A binder for this site on the sulfurtransferase TusA homolog from Pseudomonadota faced a mixed chemical problem. Exposed leucines and a cysteine-proline loop offered nonpolar surface, but lysines and aspartates lay among them, and such charges are costly to strip of water without a partner. All structures and effects described here were predicted, and none came from a binding measurement.

Target sequence: MIEYDIEVDASGLNCPLPLLRLKKALQQMMSGHVVKVIATDPAAHLDIGVYSDQTGHRILDYLKEENKQIFYIRKK

Starting minibinder, 93 residues: SEGESRELIKEKMAALDGAIKLVERLAEELRLPDGFEYIFKSNREFFRRLLNKESLSEEDMETVRDLAEIVEDAIAFLHKMIVEGIERIARGQ

This is the structural model for those sequences.
């Protein structure tokens, strides 16, 4: 289990809102800290993936479950 | 103001339409990341829904400003990836 510093529950939100919630959380975090994002939109990994590549925030792990996706992202 | 937010929405929707067409034409040739089309289309659809509302709340207006920033940064990143893709082809890589 990856340890994390903050959790963003974006369940029930359609893209791009999970990404917006992630961006806002990262603005309040220190470098090296980890945010756990919970999303239920099945395509959330697409926009979060581009955002990770764009910003350098690293996706440490991505868990796809039947009804949700969980991202662990380290702030650059 | 609500009027400023609606103009910003229209501006970003136009920019997103251009970015989507660019991705559709260049993604395969330049091997652009898969998510560009999705991030642009989802933002465009969200903006379209906001533009259709009778009124925009303060929360809506803040969301518009935040998403506009996300969109601007993503389009700049797309342009960077296009330049890098062209340079790779020019170097024979």
């Amino acid at each position: 289990m990856i340890e994390y510093d903050i959790e963003v529950d974006a369940s029930g939100l359609n893209c791009p809102l999970p990404l917006l919630r992630l961006k806002k959380a990262l603005q309040q975090m220190m470098s090296g800290h980890v945010v756990k994002v919970i999303a239920t939109d099945p395509a959330a990994h697409l926009d979060i993936g581009v955002y990770s590549d764009q910003t350098g925030h690293r996706i440490l792990d991505y868990l796809k479950e039947e009804n949700k996706q969980i991202f662990y992202i380290r702030k650059k | 103001s609500e009027g400023e937010s609606r103009e910003l929405i229209k501006e970003k929707m136009a920019a997103l339409d251009g970015a989507i067409k660019l991705v559709e034409r260049l993604a395969e040739e330049l091997r652009l990341p898969d998510g560009f089309e999705y991030i642009f289309k989802s933002n465009r659809e969200f903006f379209r829904r906001l533009l259709n509302k009778e009124s925009l709340s303060e929360e809506d207006m803040e969301t518009v400003r935040d998403l506009a920033e996300i969109v601007e940064d993503a389009i700049a990143f797309l342009h960077k990836m296009i330049v890098e893709g062209i340079e790779r082809i020019a170097r024979g890589q």

The binder met the target with its second and third helices. Each variant carried one substitution in the binder and was compared with the parent sequence, meaning the best design up to that point.

F77L replaced a helix 3 phenylalanine that rested against target D53 and Q54. Per the model, it probably impaired recognition of the target. The variant could not be placed with confidence, so its contacts offered no explanation, although leucine may have covered this polar patch less well than a broad ring.

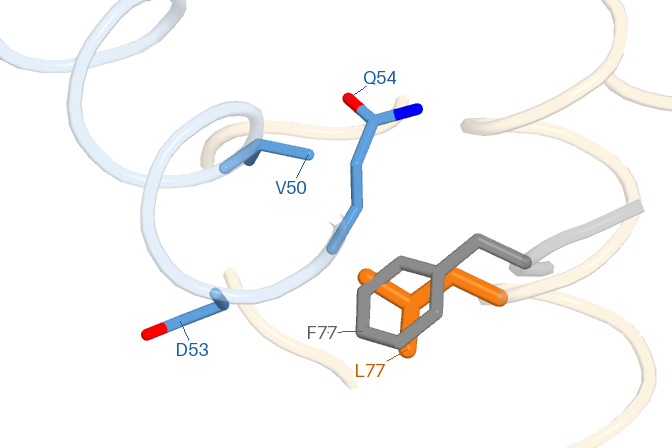
F77L is shown beside target V50, D53 and Q54, with the old side chain gray, the new one orange and target residues blue. Only one of the repeated predictions is pictured each time, with dashes for its possible hydrogen bonds; the text counts only contacts that most of the models share.

E62D shortened a helix 3 glutamate that formed a salt bridge with target K24. The variant was predicted to bind far more strongly than the parent sequence, and it became the new parent. D62 itself only grazed K24, but binder I39 gained target C15 and L46, and binder F46 reached target L20. Binder Y38 left target L46 and D47, and binder N43 drew back from target P16. The benefit may have come from this wider repacking.

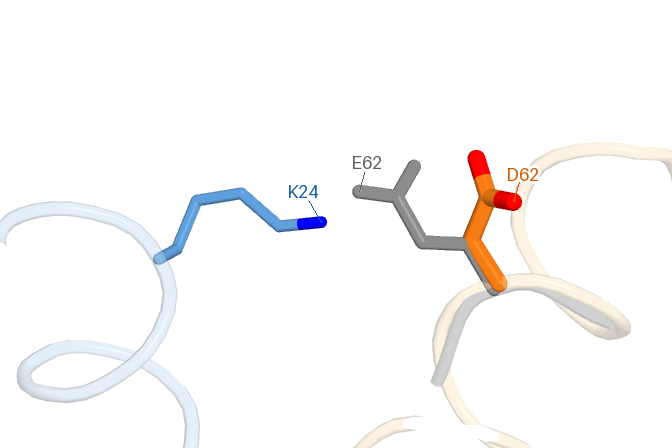
E62D is shown with target K24, the old binder overlaid on the new pose.

N43M changed a helix 2 asparagine that lightly brushed target C15 and P16. For predicted binding, the substitution was detrimental. Methionine did settle against C15, which suggested that extra nonpolar contact could not replace the fit of asparagine beside this loop.

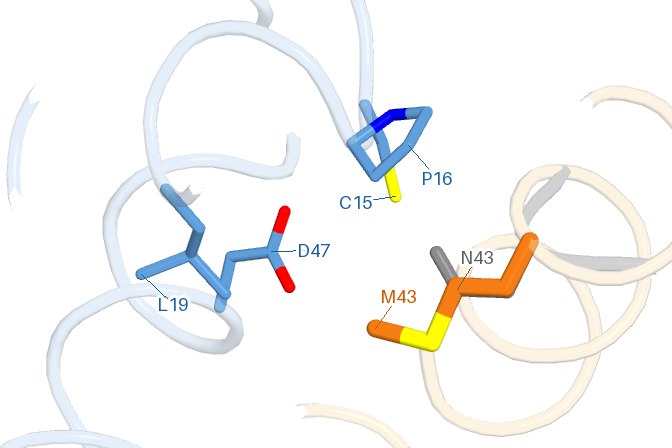
N43M is shown with target C15, P16, L19 and D47.

I39R put a charge in place of a helix 2 isoleucine lying against target C15, L46 and D47. According to the model, it probably impaired recognition severely. Arginine formed a salt bridge with D47 but gave up the other two residues, and binder helix 3 lost contacts with target L20, K23 and Q27. One ion pair apparently could not repay the lost packing.

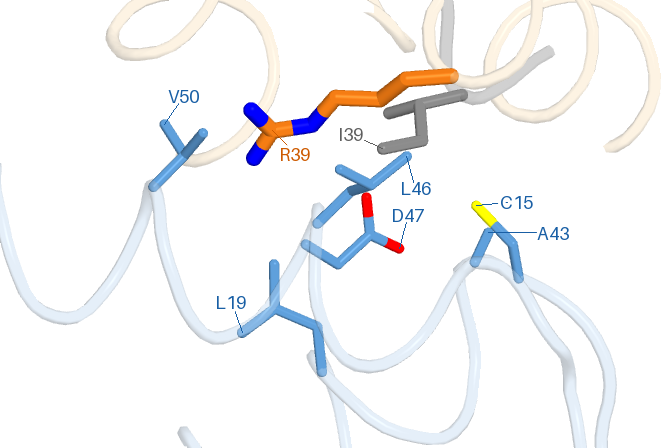
I39R is shown among target C15, L19, A43, L46, D47 and V50.

D34F altered a binder loop aspartate at the fringe of target L46. The variant was expected to bind far less strongly than the parent sequence. The ring engaged L46 no better, while binder I39 slipped from target C15 and L46 toward L19, and binder Y38 lost its hydrogen bond to target D41. The aspartate may have helped to position the start of helix 2.

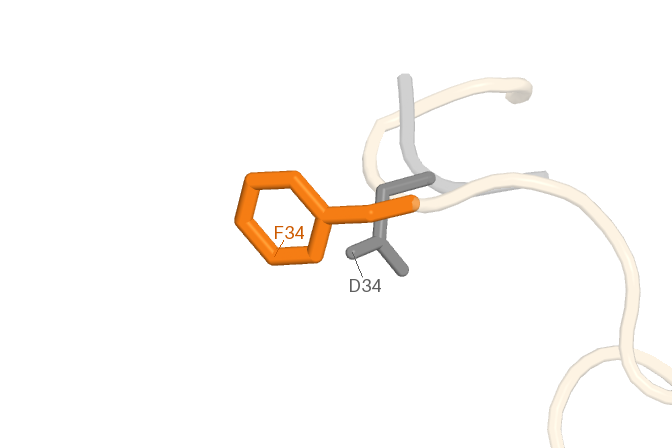
D34F is shown with the old binder overlaid on the new pose and no target residue near enough to draw.

Y38F removed the hydroxyl from a helix 2 tyrosine that contacted target C15 and A43 and hydrogen-bonded to D41. The computed effect on binding was strongly detrimental. The pose shifted, the ring left D41 for target L46 and D47, and binder I39 and F46 lost the contacts gained with E62D. A wholly nonpolar ring may have drawn the helix into a poorer position.

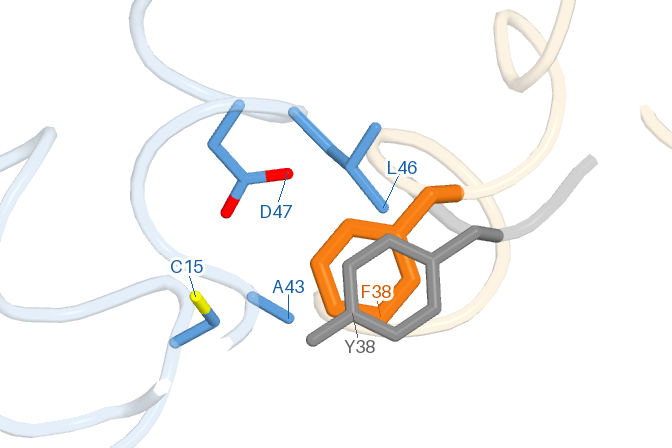
Y38F is shown with target C15, A43, L46 and D47, the old binder overlaid on the new pose.

P33M exchanged a binder loop proline that just reached target L46. In the model, recognition probably suffered greatly. Methionine found no lasting contact with the target, and its long, flexible side chain may have supported the loop less well than a compact residue.

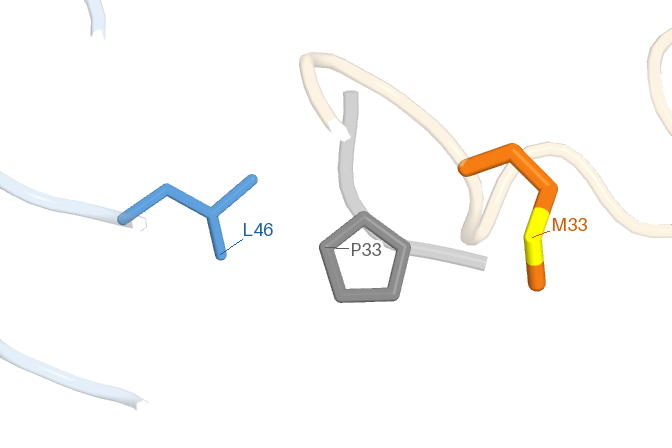
P33M is shown next to target L46.

S42V enlarged a helix 2 serine that sat against target C15. Predicted binding was far weaker than that of the parent sequence. Valine kept the contact, but binder Y38 and I39 both lost C15, and the hydrogen bond from Y38 to target D41 disappeared. The branched side chain probably crowded its neighbours away from the cysteine.

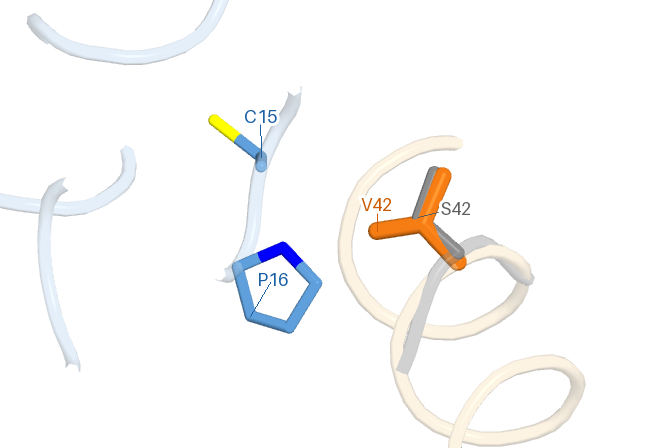
S42V is shown with target C15 and P16.

A74N introduced an amide at a helix 3 alanine that scarcely met target V50. As far as modelled binding went, it was roughly neutral, and alanine was kept. Asparagine only skimmed target D47 and V50, and binder I70 lost contact with target Y51. There seemed to be room for the amide but little for it to gain.

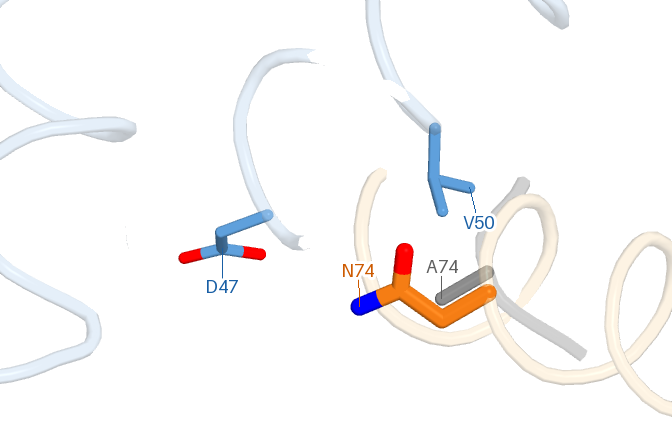
A74N is shown with target D47 and V50.

P33V returned to the loop proline on the margin of target L46. Per the model, it probably left recognition intact, and it was not carried forward. Valine lay against L46 without evident reward. Being compact and conformationally restricted, it may have stood in for proline better than methionine had.

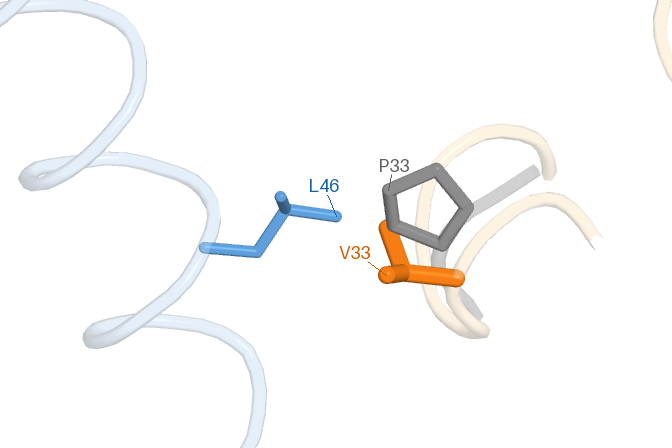
P33V is shown next to target L46.

I70Y placed an aromatic ring where a helix 3 isoleucine nestled among target L19, L20, K23 and Y51. The variant was computed to bind much less strongly than the parent sequence. Tyrosine retained only L19 of these, reaching instead to target V50 and hydrogen-bonding to D47. Binder D66, E69 and F77 each lost a contact, so the ring was probably too bulky for the helix to sit closely.

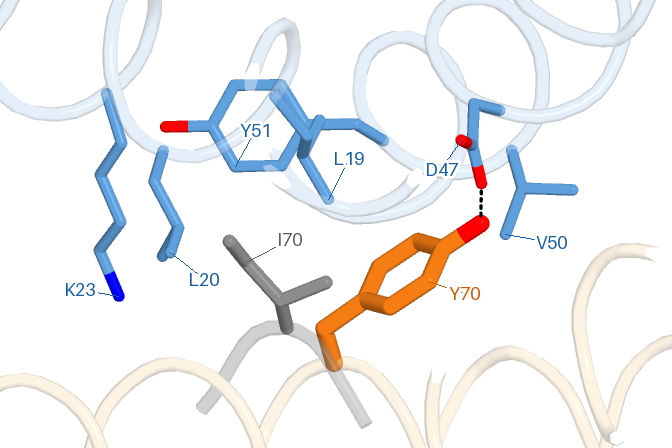
I70Y is shown among target L19, L20, K23, D47, V50 and Y51.

Y38E put an acid in place of the tyrosine that touched target C15, D41 and A43. For predicted binding it was about neutral, and tyrosine stayed in the parent sequence. Glutamate made no persistent contact, so both the ring and its hydrogen bond appeared dispensable. This suggested that the Y38F penalty had owed more to the shifted pose than to the missing bond.

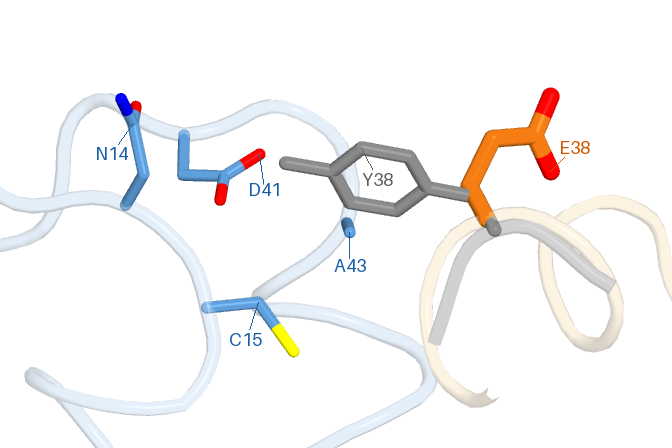
Y38E is shown with target N14, C15, D41 and A43.

N43S shrank the asparagine bordering target C15 and P16. The model indicated that it probably impaired recognition severely. Serine only brushed P16, while binder I39 lost target C15 and L46 and binder F46 lost target L20. Together with N43M, this implied that the particular size and polarity of asparagine helped to seat helix 2.

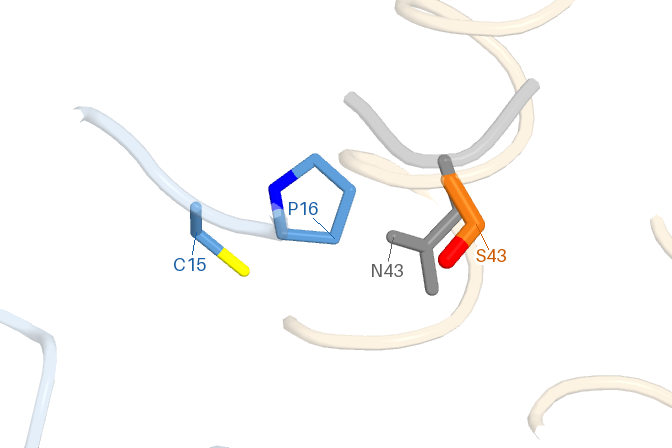
N43S is shown with target C15 and P16.

E69R reversed the charge of a helix 3 glutamate that lay along target K23 and formed a salt bridge with it. The variant was predicted to bind less strongly than the parent sequence. Arginine found no stable partner, and binder T63 and I70 lost target L20. A new backbone hydrogen bond between binder D73 and target Q54 apparently could not offset placing a positive charge near a lysine.

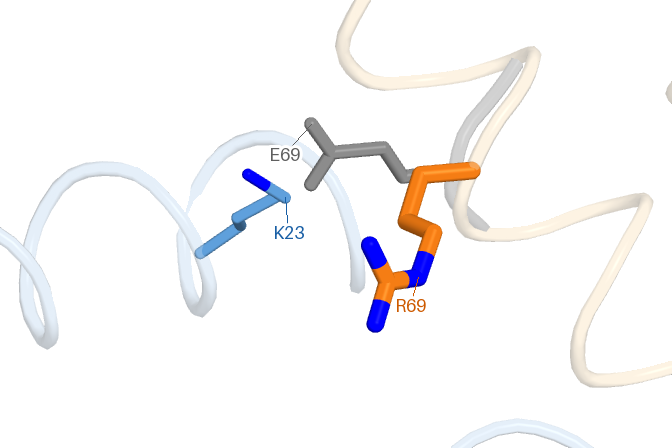
E69R is shown next to target K23.

D34W brought a tryptophan to the loop aspartate that grazed target L46. In terms of modelled binding, it was highly detrimental. Tryptophan never held on to the target, and binder Y38 and I39 rearranged just as they had with D34F. The shared pattern pointed to a disturbed loop, though loss of the acid could not be separated from added bulk.

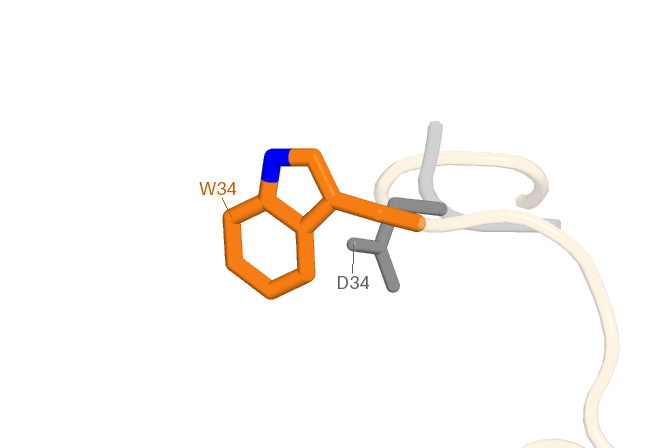
D34W is shown with the old binder overlaid on the new pose and no target residue within drawing range.

G35F added a ring to a binder loop glycine that had only slight contact with target L46. Per the model, it probably impaired recognition. Phenylalanine remained just as marginal, so the contacts did not explain the result. Glycine may have allowed a backbone shape that was less comfortable for phenylalanine.

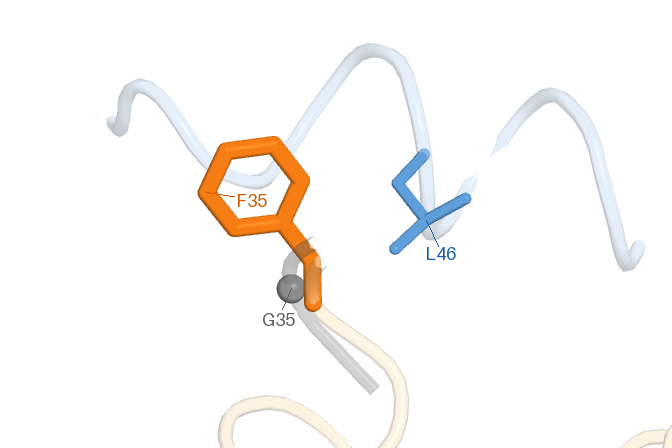
G35F is shown next to target L46.

F36L trimmed a helix 2 phenylalanine that leaned on target L46. The variant was predicted to bind more strongly than the parent sequence and replaced it, with E62D retained. Leucine kept the L46 contact, while binder Y38 lost its hydrogen bond to target D41 and binder D66 its salt bridge with target K23. These changes did not account for the gain, but a smaller aliphatic side chain may have fitted L46 more easily.

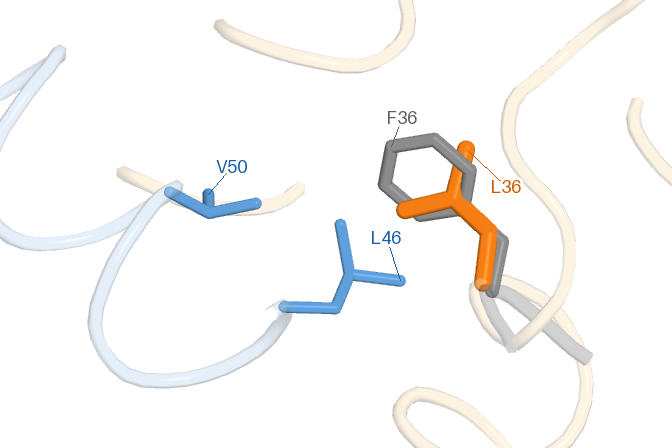
F36L is shown with target L46 and V50.

R44K swapped basic residues at a helix 2 position that had no regular contact with the target. Its computed effect on binding was essentially neutral, and arginine was kept. Lysine likewise stayed clear of the target, which presumably left the interface indifferent to the exchange.

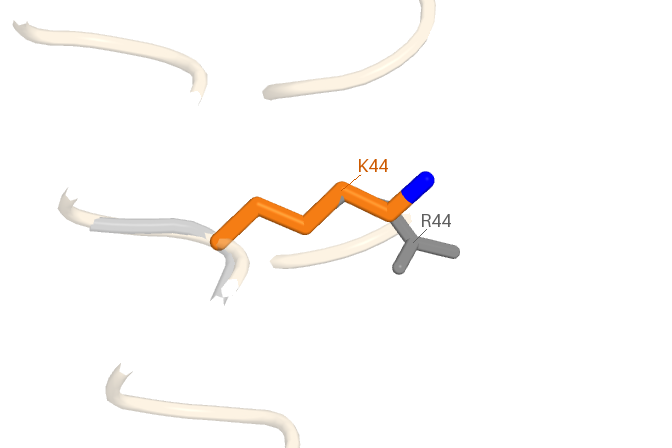
R44K is shown with no target residue near enough to draw.

N43I put a branched hydrophobic residue at the asparagine skirting target C15 and P16. By the model's account, recognition was probably much impaired. Isoleucine pressed on P16, but binder L36 moved from target L46 to V50, and binder I39 lost target C15 and L46, even as binder Y38 regained its hydrogen bond. Closer local contact again seemed a poor exchange for the fit of asparagine.

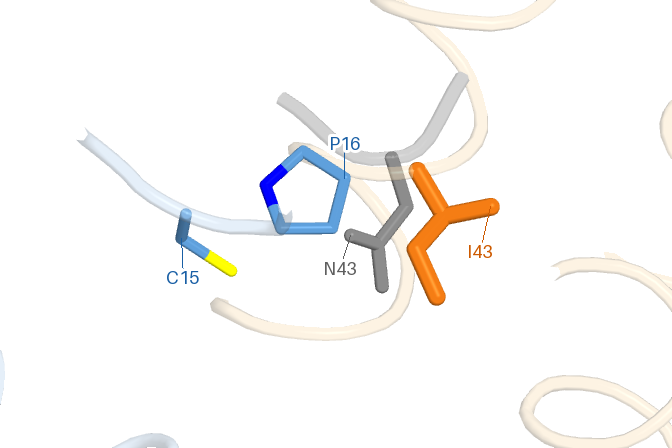
N43I is shown with target C15 and P16.

The best design overall carried E62D and F36L. It was predicted to bind far more strongly than the starting minibinder, and its interface was modelled with confidence.

Final sequence: SEGESRELIKEKMAALDGAIKLVERLAEELRLPDGLEYIFKSNREFFRRLLNKESLSEEDMDTVRDLAEIVEDAIAFLHKMIVEGIERIARGQ

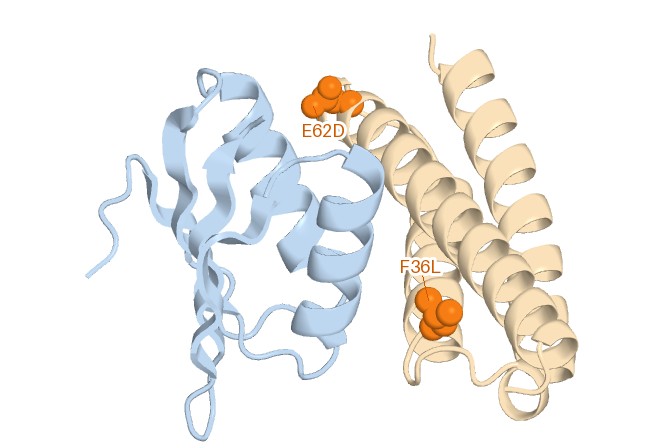
The whole final complex is shown with the target pale blue, the binder pale orange and the side chains that differ from the start as orange spheres.

The predictions favored a closely fitted nonpolar core. On binder helix 2, this meant leucine at 36 against target L46, isoleucine at 39 against C15, L46 and D47, a small serine at 42 beside C15, and asparagine at 43. Binder F46, never varied, covered target P16, L17 and L20. On helix 3, they favored isoleucine at 70 among target L19, L20, K23 and Y51, and an aromatic ring at 77 over V50, D53 and Q54.

Around that core, the predictions favored complementary charges. In the final model, the short acids at binder 62 and 66 both paired with target K24, binder E69 with target K23, and binder K80 with target D53, although 66 and 80 went untested. The changes to avoid were positive charge at 39 or 69, added bulk at 42 or 70, replacement of N43, phenylalanine at 38, methionine at 33, and aromatic residues at loop positions 34 and 35.